User: What surface does this nanobody cover on its target, a rhomboid protein (membrane-associated serine peptidase) from Brochothrix campestris?

Target: MVGVIEKNNYNDYVSDFLLGTIEFQKGNHAAAITALERAIAQEPNFPEAFYNLALVHQADGNRLKAIAAAKQASAQSSDASYKALYEKLNESN

Starting nanobody: QVKLEESGGGLVQAGGSLRLSCAASERIDRFYYLAWFRQAPGAEREFVAVIRWSGGKTYYADSVKGRFTISRDNAKVTVYLQMNNLKREDTAVYFCAVLGRDPSEPFGPYVFYWGQGTQVTVSS

Co-folded model of the target and the binder:
């Protein structure tokens, strides 16, 4: 019985993204990063998750990780704001 | 500026049904997910169900799968939660939430905008 619940949960990358978003909004950066990375591990083509991950890393002072996540969001989406974020993070040295 | 209004809560006997509604009172220009969360007394707010605005794909917490159905009205920013076979464990304040970015912030994060909540009480 427990295994059925666990299998259903591991296929729900959207809920991990939502949890990461909530934790970020609460200021819990470590929990946000963990949840967002779980979402991305399940669905690597997830530009919204990379975008939020970039912003969490920036707020947490992890500049290189913020740039890497923003690059992924920009590469996965035509949303001009993702590329603009990536460029801004690279220039804030 | 995003204002959400829930309705449909109330008192119901175990095994019964309720339908919650949530409407945006203002236009929302950049939303991606519409969701329901709930908070029981003394507990953390927990995920219940979400529907992706584009394409309508749905996701549910395991505790409500098969009993609850989330849906939306494309003509209006309205989301519904049909709750069937209600249990005492479903007693909580239910919050409507919309995930999006603030259009006034060019690099703002995706965040939830929350309603005030509607009480659902399941009696034995």
């Amino acid at each position: 019985m427990v295994g059925v619940i666990e299998k259903n949960n591991y296929n729900d990358y959207v809920s991990d993204f939502l949890l990461g978003t909530i934790e970020f909004q609460k200021g819990n950066h470590a929990a946000a990063i963990t949840a967002l990375e779980r979402a991305i591990a399940q669905e690597p083509n997830f530009p919204e998750a990379f975008y939020n991950l970039a912003l969490v890393h920036q707020a947490d002072g992890n500049r290189l990780k913020a740039i890497a996540a923003a690059k992924q969001a920009s590469a996965q989406s035509s949303d001009a704001s993702y590329k603009a974020l990536y460029e801004k993070l690279n220039e804030s040295n | 500026q995003v204002k959400l209004e829930e309705s449909g809560g109330g008192l119901v006997q175990a095994g019964g049904s309720l339908r919650l509604s949530c409407a945006a009172s203002e236009r929302i220009d950049r939303f991606y997910y519409l969701a329901w969360f709930r908070q029981a007394p003394g507990a953390e707010r927990e995920f219940v169900a979400v529907i992706r605005w584009s394409g309508g794909k749905t996701y549910y917490a395991d505790s409500v799968k098969g009993r609850f159905t989330i849906s939306r009205d494309n003509a209006k920013v309205t989301v519904y939660l049909q709750m069937n076979n209600l249990k005492r464990e479903d007693t909580a304040v239910y919050f409507c939430a919309v995930l999006g970015r603030d259009p006034s912030e060019p690099f703002g994060p995706y965040v939830f905008y929350w309603g005030q909540g509607t009480q659902v009480t399941v009696s034995s």

Expert: A mostly helical one. The binder's framework and CDRs lie over target V14, F17, L18 and I22, while CDR3 also reaches Q25, Y51, N52 and the stretch from D79 to K88. Numbering is sequential along each chain, with no antibody scheme. All structures and effects here come from computer prediction, without lab measurement. Each mutant is compared with the incumbent, the best design so far.

User: Rate the binder mutations Y110→K/V111→R as positive, negative or null for affinity.

Expert: Strongly negative, by prediction. In CDR3, Y110 packs against target E48, Y51, N52 and Y82, and V111 against Q25. The mutant has no reliable pose, so its contacts are unknown and neither mutation can be singled out.

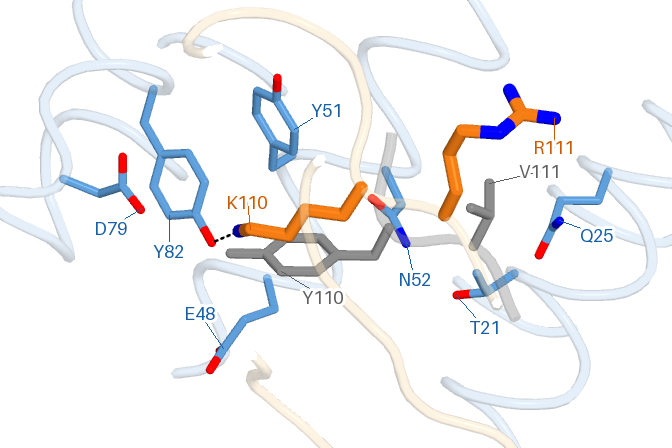
Y110→K/V111→R near target Q25, E48, Y51 and N52, with old side chains gray, new ones orange and target residues blue. The close-ups each come from a single predicted structure, whose polar contacts are dashed; the discussion ignores those that don't recur across predictions.

User: Does L99→Y/R101→Y make the binder bind better?

Expert: No, predicted binding is far worse. In CDR3, L99 rests on target F17 and T21, while R101 hydrogen-bonds to Y51 and S81 and forms a salt bridge with D79. Tyrosines add bulk and remove the charge, but no trustworthy pose emerges to show what matters.

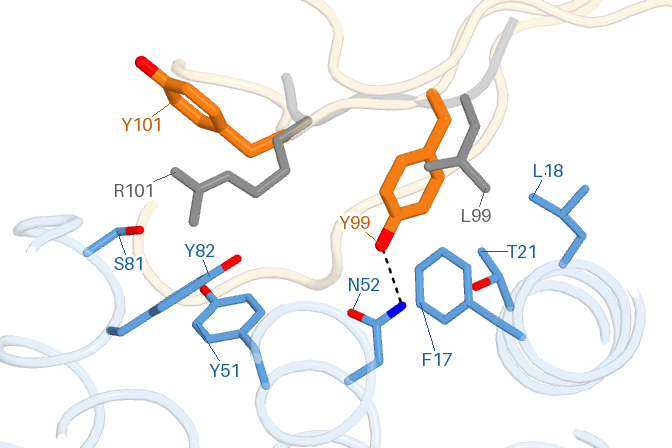
L99→Y/R101→Y with target F17, T21, Y51 and S81.

User: Would L99→Y/G108→T be expected to raise or lower binding?

Expert: Lower it sharply. CDR3's G108 hydrogen-bonds through its backbone to target Y51, and threonine may restrict that backbone. Again the pose is uncertain. Tyrosine at 99 recurs, which casts suspicion on it without isolating it.

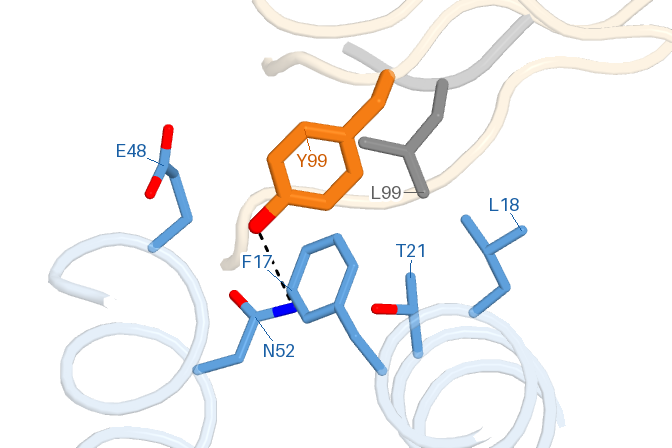
L99→Y with target F17, L18 and T21.

User: Does the E105→D version have improved binding?

Expert: No, predicted binding is on a par. This CDR3 residue makes no stable target contact in either form, so shortening it while keeping its charge plausibly changes little.

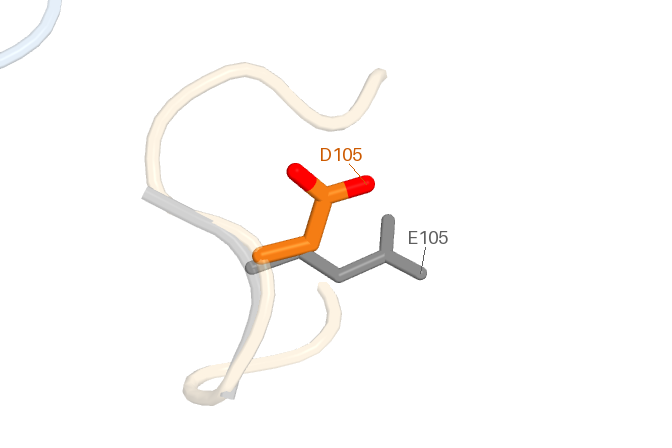
E105→D, with no target residue close enough to draw.

User: Would the binder bind better or worse after Y59→D?

Expert: Neither, it is predicted to be similar. Y59 in CDR2 leans on target V14. Aspartate instead touches target Y10 and sits near the like charge of D12, so this position seems tolerant. The starting design remains the incumbent.

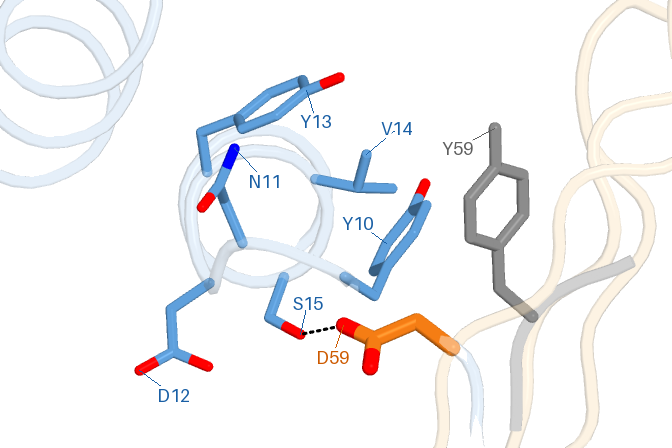
Y59→D with target Y10, D12 and V14.

User: Rate V50→I/R101→T for affinity.

Expert: Negative, the prediction says. CDR2 position 50 touches target L18 either way, but threonine at 101 loses arginine's hold on target Y51, D79 and S81, probably for lack of reach. Binder Y33 also leaves target L18, and binder F37 leaves I22. The mutations' shares cannot be separated.

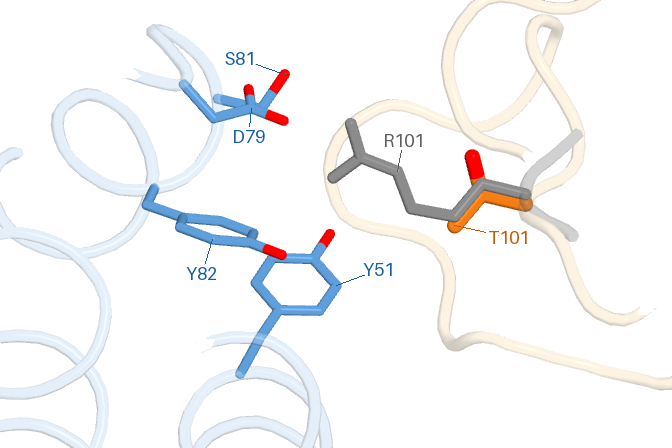
R101→T with target Y51, D79 and S81.

User: Does R101→D/F107→L improve binding?

Expert: No, the modelled binding is worse. Aspartate at 101 makes no lasting contact and has the same charge as target D79. In CDR3, F107 lies on target A84, L85 and K88; leucine trades K88 for S81 and keeps the backbone bond to Y51. The emptied contacts at 101 look the likelier cost.

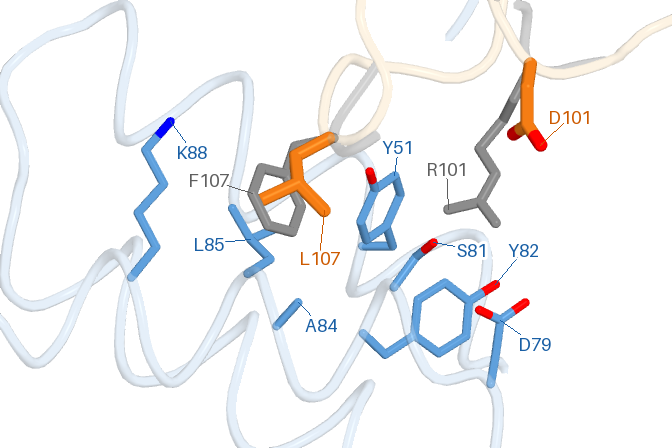
R101→D/F107→L with target Y51, D79, S81, A84 and L85.

User: Relative to the incumbent, would V111→R raise or lower binding?

Expert: Raise it, according to the prediction. Valine and arginine both pack against target Q25, so the contacts do not explain the gain, though a long polar side chain may suit that neighbor. This mutant becomes the incumbent, and it points to Y110→K as the likely trouble in the earlier pairing.

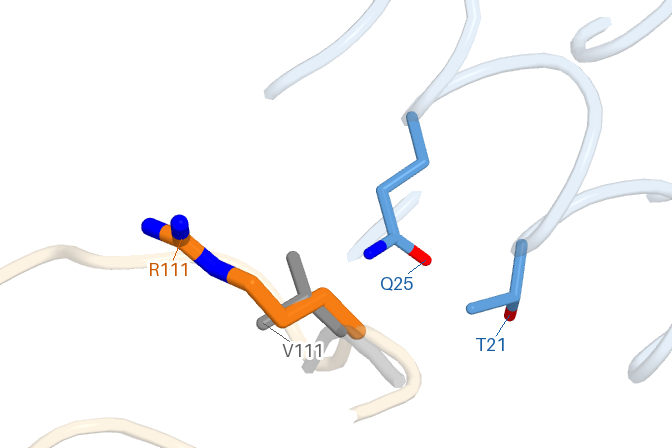
V111→R with target T21 and Q25.

User: Compared with that incumbent, is binding improved in the Y110→H/R111→Y version?

Expert: No, predicted binding declines. Histidine keeps tyrosine's hydrogen bonds to target N52 and Y82 but stops packing on Y82. Tyrosine at 111 touches target F24 as well as Q25. The contacts give no clear cause, though the mutant surrenders the helpful arginine.

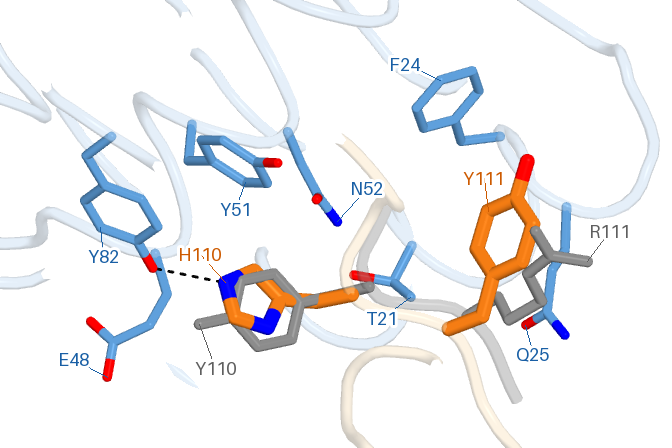
Y110→H/R111→Y with target F24, Q25, Y51, N52 and Y82.

User: Better or worse after R30→M/Y110→R?

Expert: Much worse, as modelled. R30 in CDR1 only grazes target D79, and methionine makes no steady contact. Arginine at 110 keeps target Y51 but leaves E48, N52 and Y82 for a salt bridge with D79, while binder R101 loses Y51. Together with the lysine mutant, this suggests a long, positive side chain fits poorly at 110.

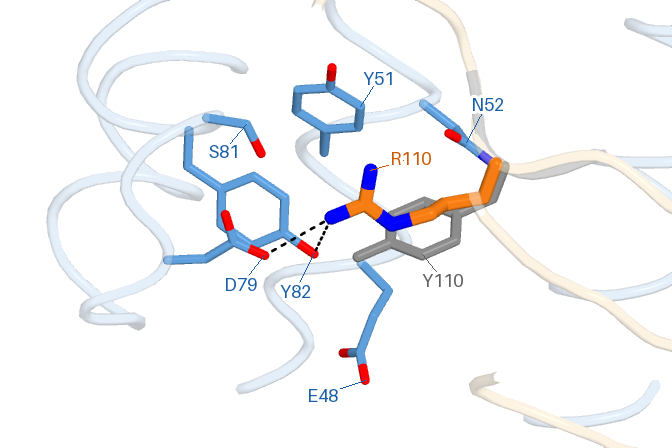
Y110→R with target E48, Y51, N52 and D79.

User: Rate R101→H as positive, negative or null.

Expert: Negative for predicted affinity. Histidine still packs on target Y51, but the hydrogen bonds to Y51 and S81 and the salt bridge with D79 disappear. This single mutation shows that the position matters, probably through arginine's reach and hydrogen-bonding tip.

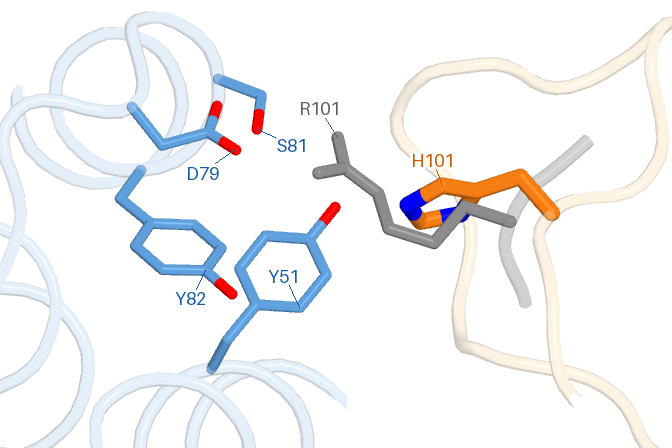
R101→H with target Y51, D79 and S81.

User: Does Y59→G/R101→K make it bind better?

Expert: No, it is predicted to bind worse. Glycine gives up target V14 and merely brushes Y10 and N11. Lysine retains the hydrogen bonds to target Y51 and S81 but not the D79 salt bridge. Since 59 tolerated aspartate, lysine may be an imperfect substitute, although glycine could contribute.

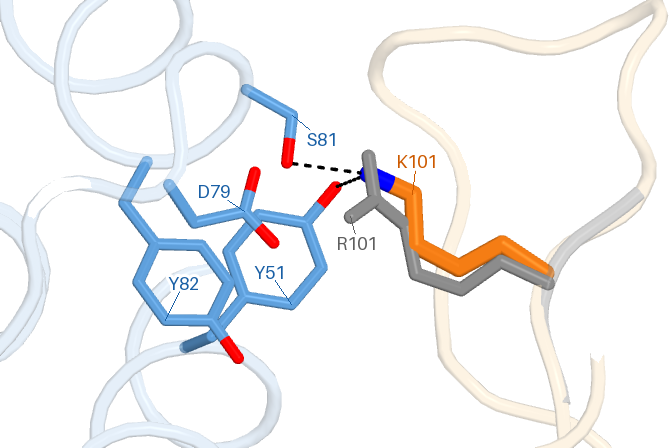
R101→K with target Y51, D79 and S81.

User: Would L99→I/Y110→L be expected to raise or lower binding?

Expert: Raise it, most likely. Isoleucine at 99 keeps target F17 and swaps T21 for L18. Leucine at 110 loses target Y82 but still packs on E48, Y51 and N52, with the backbone bond to N52 intact, so the ring appears dispensable. In CDR1, Y32 gains a hydrogen bond to target D79 and Y33 meets E48. Neither mutation earns the credit alone, and both join R111 in the new incumbent.

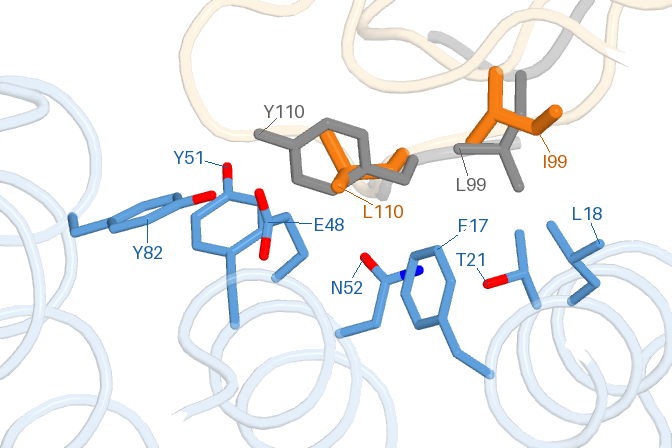
L99→I/Y110→L with target F17, L18, E48, Y51 and N52.

User: Does the L110→P version improve on it?

Expert: No, predicted binding falls steeply. Proline still touches target N52 but loses E48, Y51 and the backbone bond to N52. It has no amide hydrogen to donate and constrains the loop, which may explain why the new CDR1 contacts also vanish.

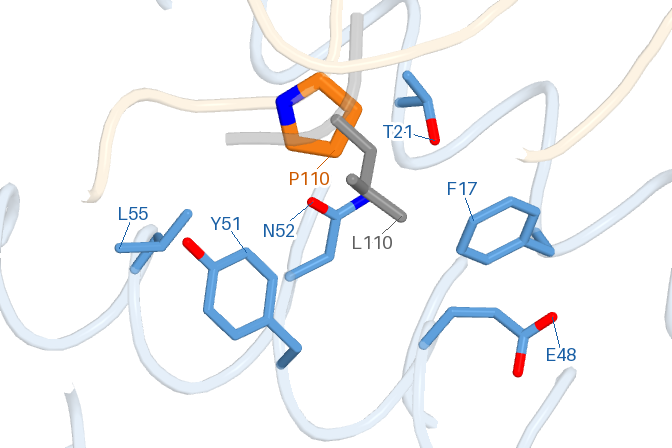
L110→P with target E48, Y51 and N52.

User: Would binding be better or worse after R111→P?

Expert: Far worse, the model suggests. Arginine packs against target Q25, whereas proline scarcely reaches it. Proline may also distort the backbone between binder L110 and F112, which both hydrogen-bond to the target.

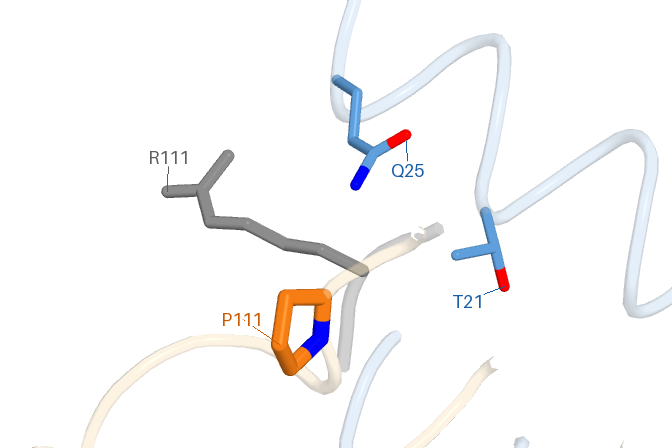
R111→P with target T21 and Q25.

User: Rate P109→V/F112→I for affinity.

Expert: Heavily negative, as computed. Valine keeps proline's packing on target F24 and L55. Isoleucine keeps phenylalanine's contacts with target T21, I22 and Q25 but loses L18. Less hydrophobic coverage or a less rigid CDR3 could be responsible, though such modest contact changes hardly account for so large a drop.

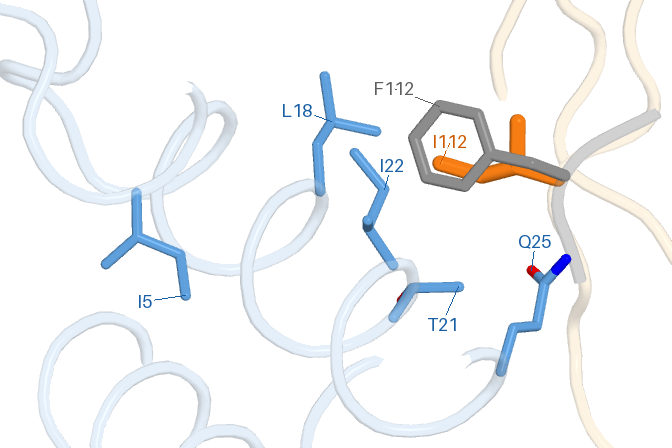
F112→I with target L18, T21, I22 and Q25.

User: Does V50→M/G108→I strengthen binding?

Expert: No, predicted binding is much weaker. Position 50 still touches target L18 and 108 keeps its backbone bond to Y51, while binder Y59 loses target D12 and Y13. That explains little. Threonine at 108 also appeared in a poor mutant, so the loop may need glycine, but neither replacement comes alone.

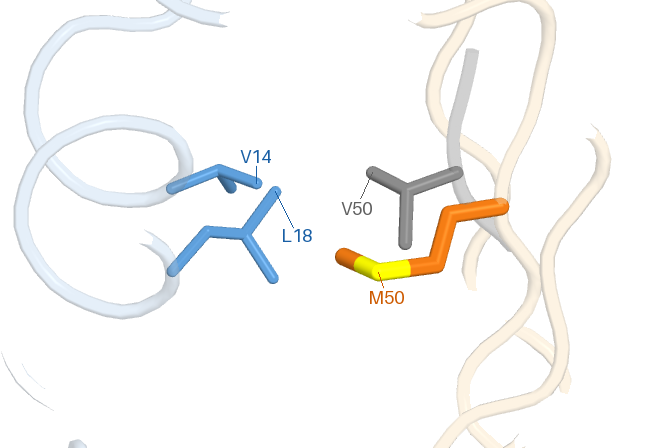
V50→M with target V14 and L18.

User: Would Y32→F/R101→F raise or lower binding?

Expert: Lower it, by prediction. Without its hydroxyl, residue 32 loses the hydrogen bond to target D79, while keeping E48 and adding Y82. Phenylalanine at 101 packs on target Y51 and S81 but cannot make arginine's hydrogen bond to S81. Packing seems a poor exchange for polar contacts here.

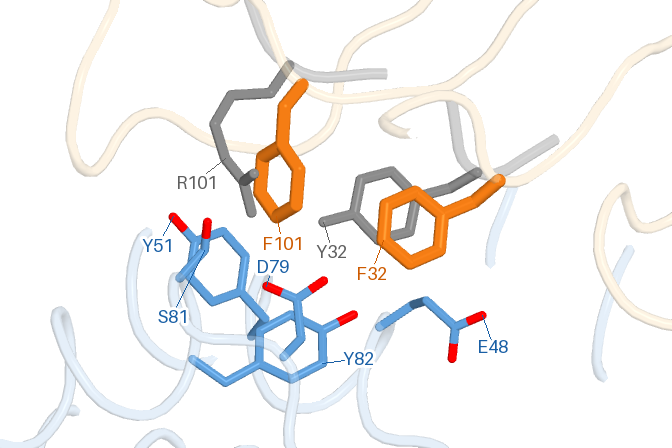
Y32→F/R101→F with target E48, Y51, D79 and S81.

User: Against the incumbent, does the W53→R/F107→L version have improved binding?

Expert: Yes, predicted binding improves. W53 in CDR2 has no stable contact, and arginine just skims target D79, a complementary charge. In this incumbent F107 touches only target A84; leucine adds S81, L85 and a backbone bond to Y51, perhaps seating more snugly. Binder R52 also gains target F46, while I99 loses F17. The pair is carried forward, with the credit undivided.

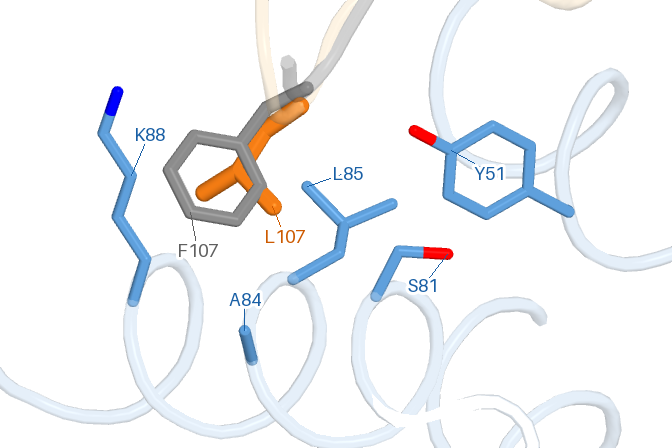
F107→L with target Y51, S81, A84 and L85.

User: Which design is best overall, and what does this target want?

Expert: That last mutant, carrying W53→R/L99→I/F107→L/Y110→L/V111→R. It is predicted to bind far better than the start, with a confidently modelled interface.

Final nanobody: QVKLEESGGGLVQAGGSLRLSCAASERIDRFYYLAWFRQAPGAEREFVAVIRRSGGKTYYADSVKGRFTISRDNAKVTVYLQMNNLKREDTAVYFCAVIGRDPSEPLGPLRFYWGQGTQVTVSS

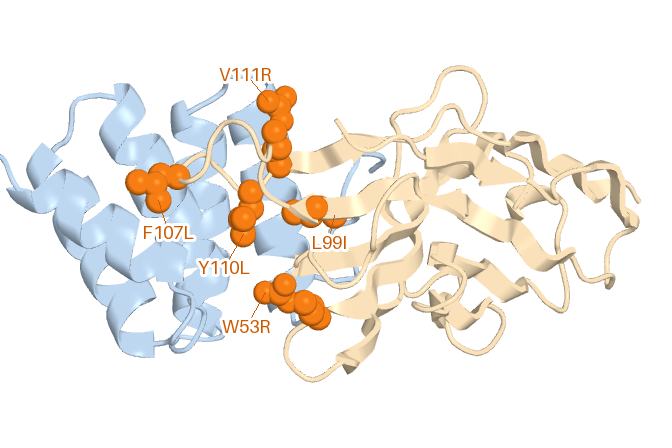
The whole final complex, with the target pale blue, the binder pale orange and side chains that differ from the start as orange spheres.

The predictions favor hydrophobic cover for target L18 and I22, supplied by binder F37, F47, V50, I99 and F112. Around target Y51, they favor a CDR3 with leucines at 107 and 110 flanking G108 and P109, and with backbone hydrogen bonds to target Y51, N52 and Q25.

They favor arginine at binder 101, hydrogen-bonding to target Y51 and S81, although its D79 salt bridge is absent from the final model. Arginine is also preferred at 111, beside target Q25. Binder Y32 and R52 give target D79 and E48 polar partners, while 59 and 105 each tolerate aspartate.

They disfavor proline at 110 or 111 and replacing R101. On evidence from paired mutations only, they also disfavor lysine or arginine at 110, tyrosine at 99, branched side chains at 108, and giving up P109 and F112 together.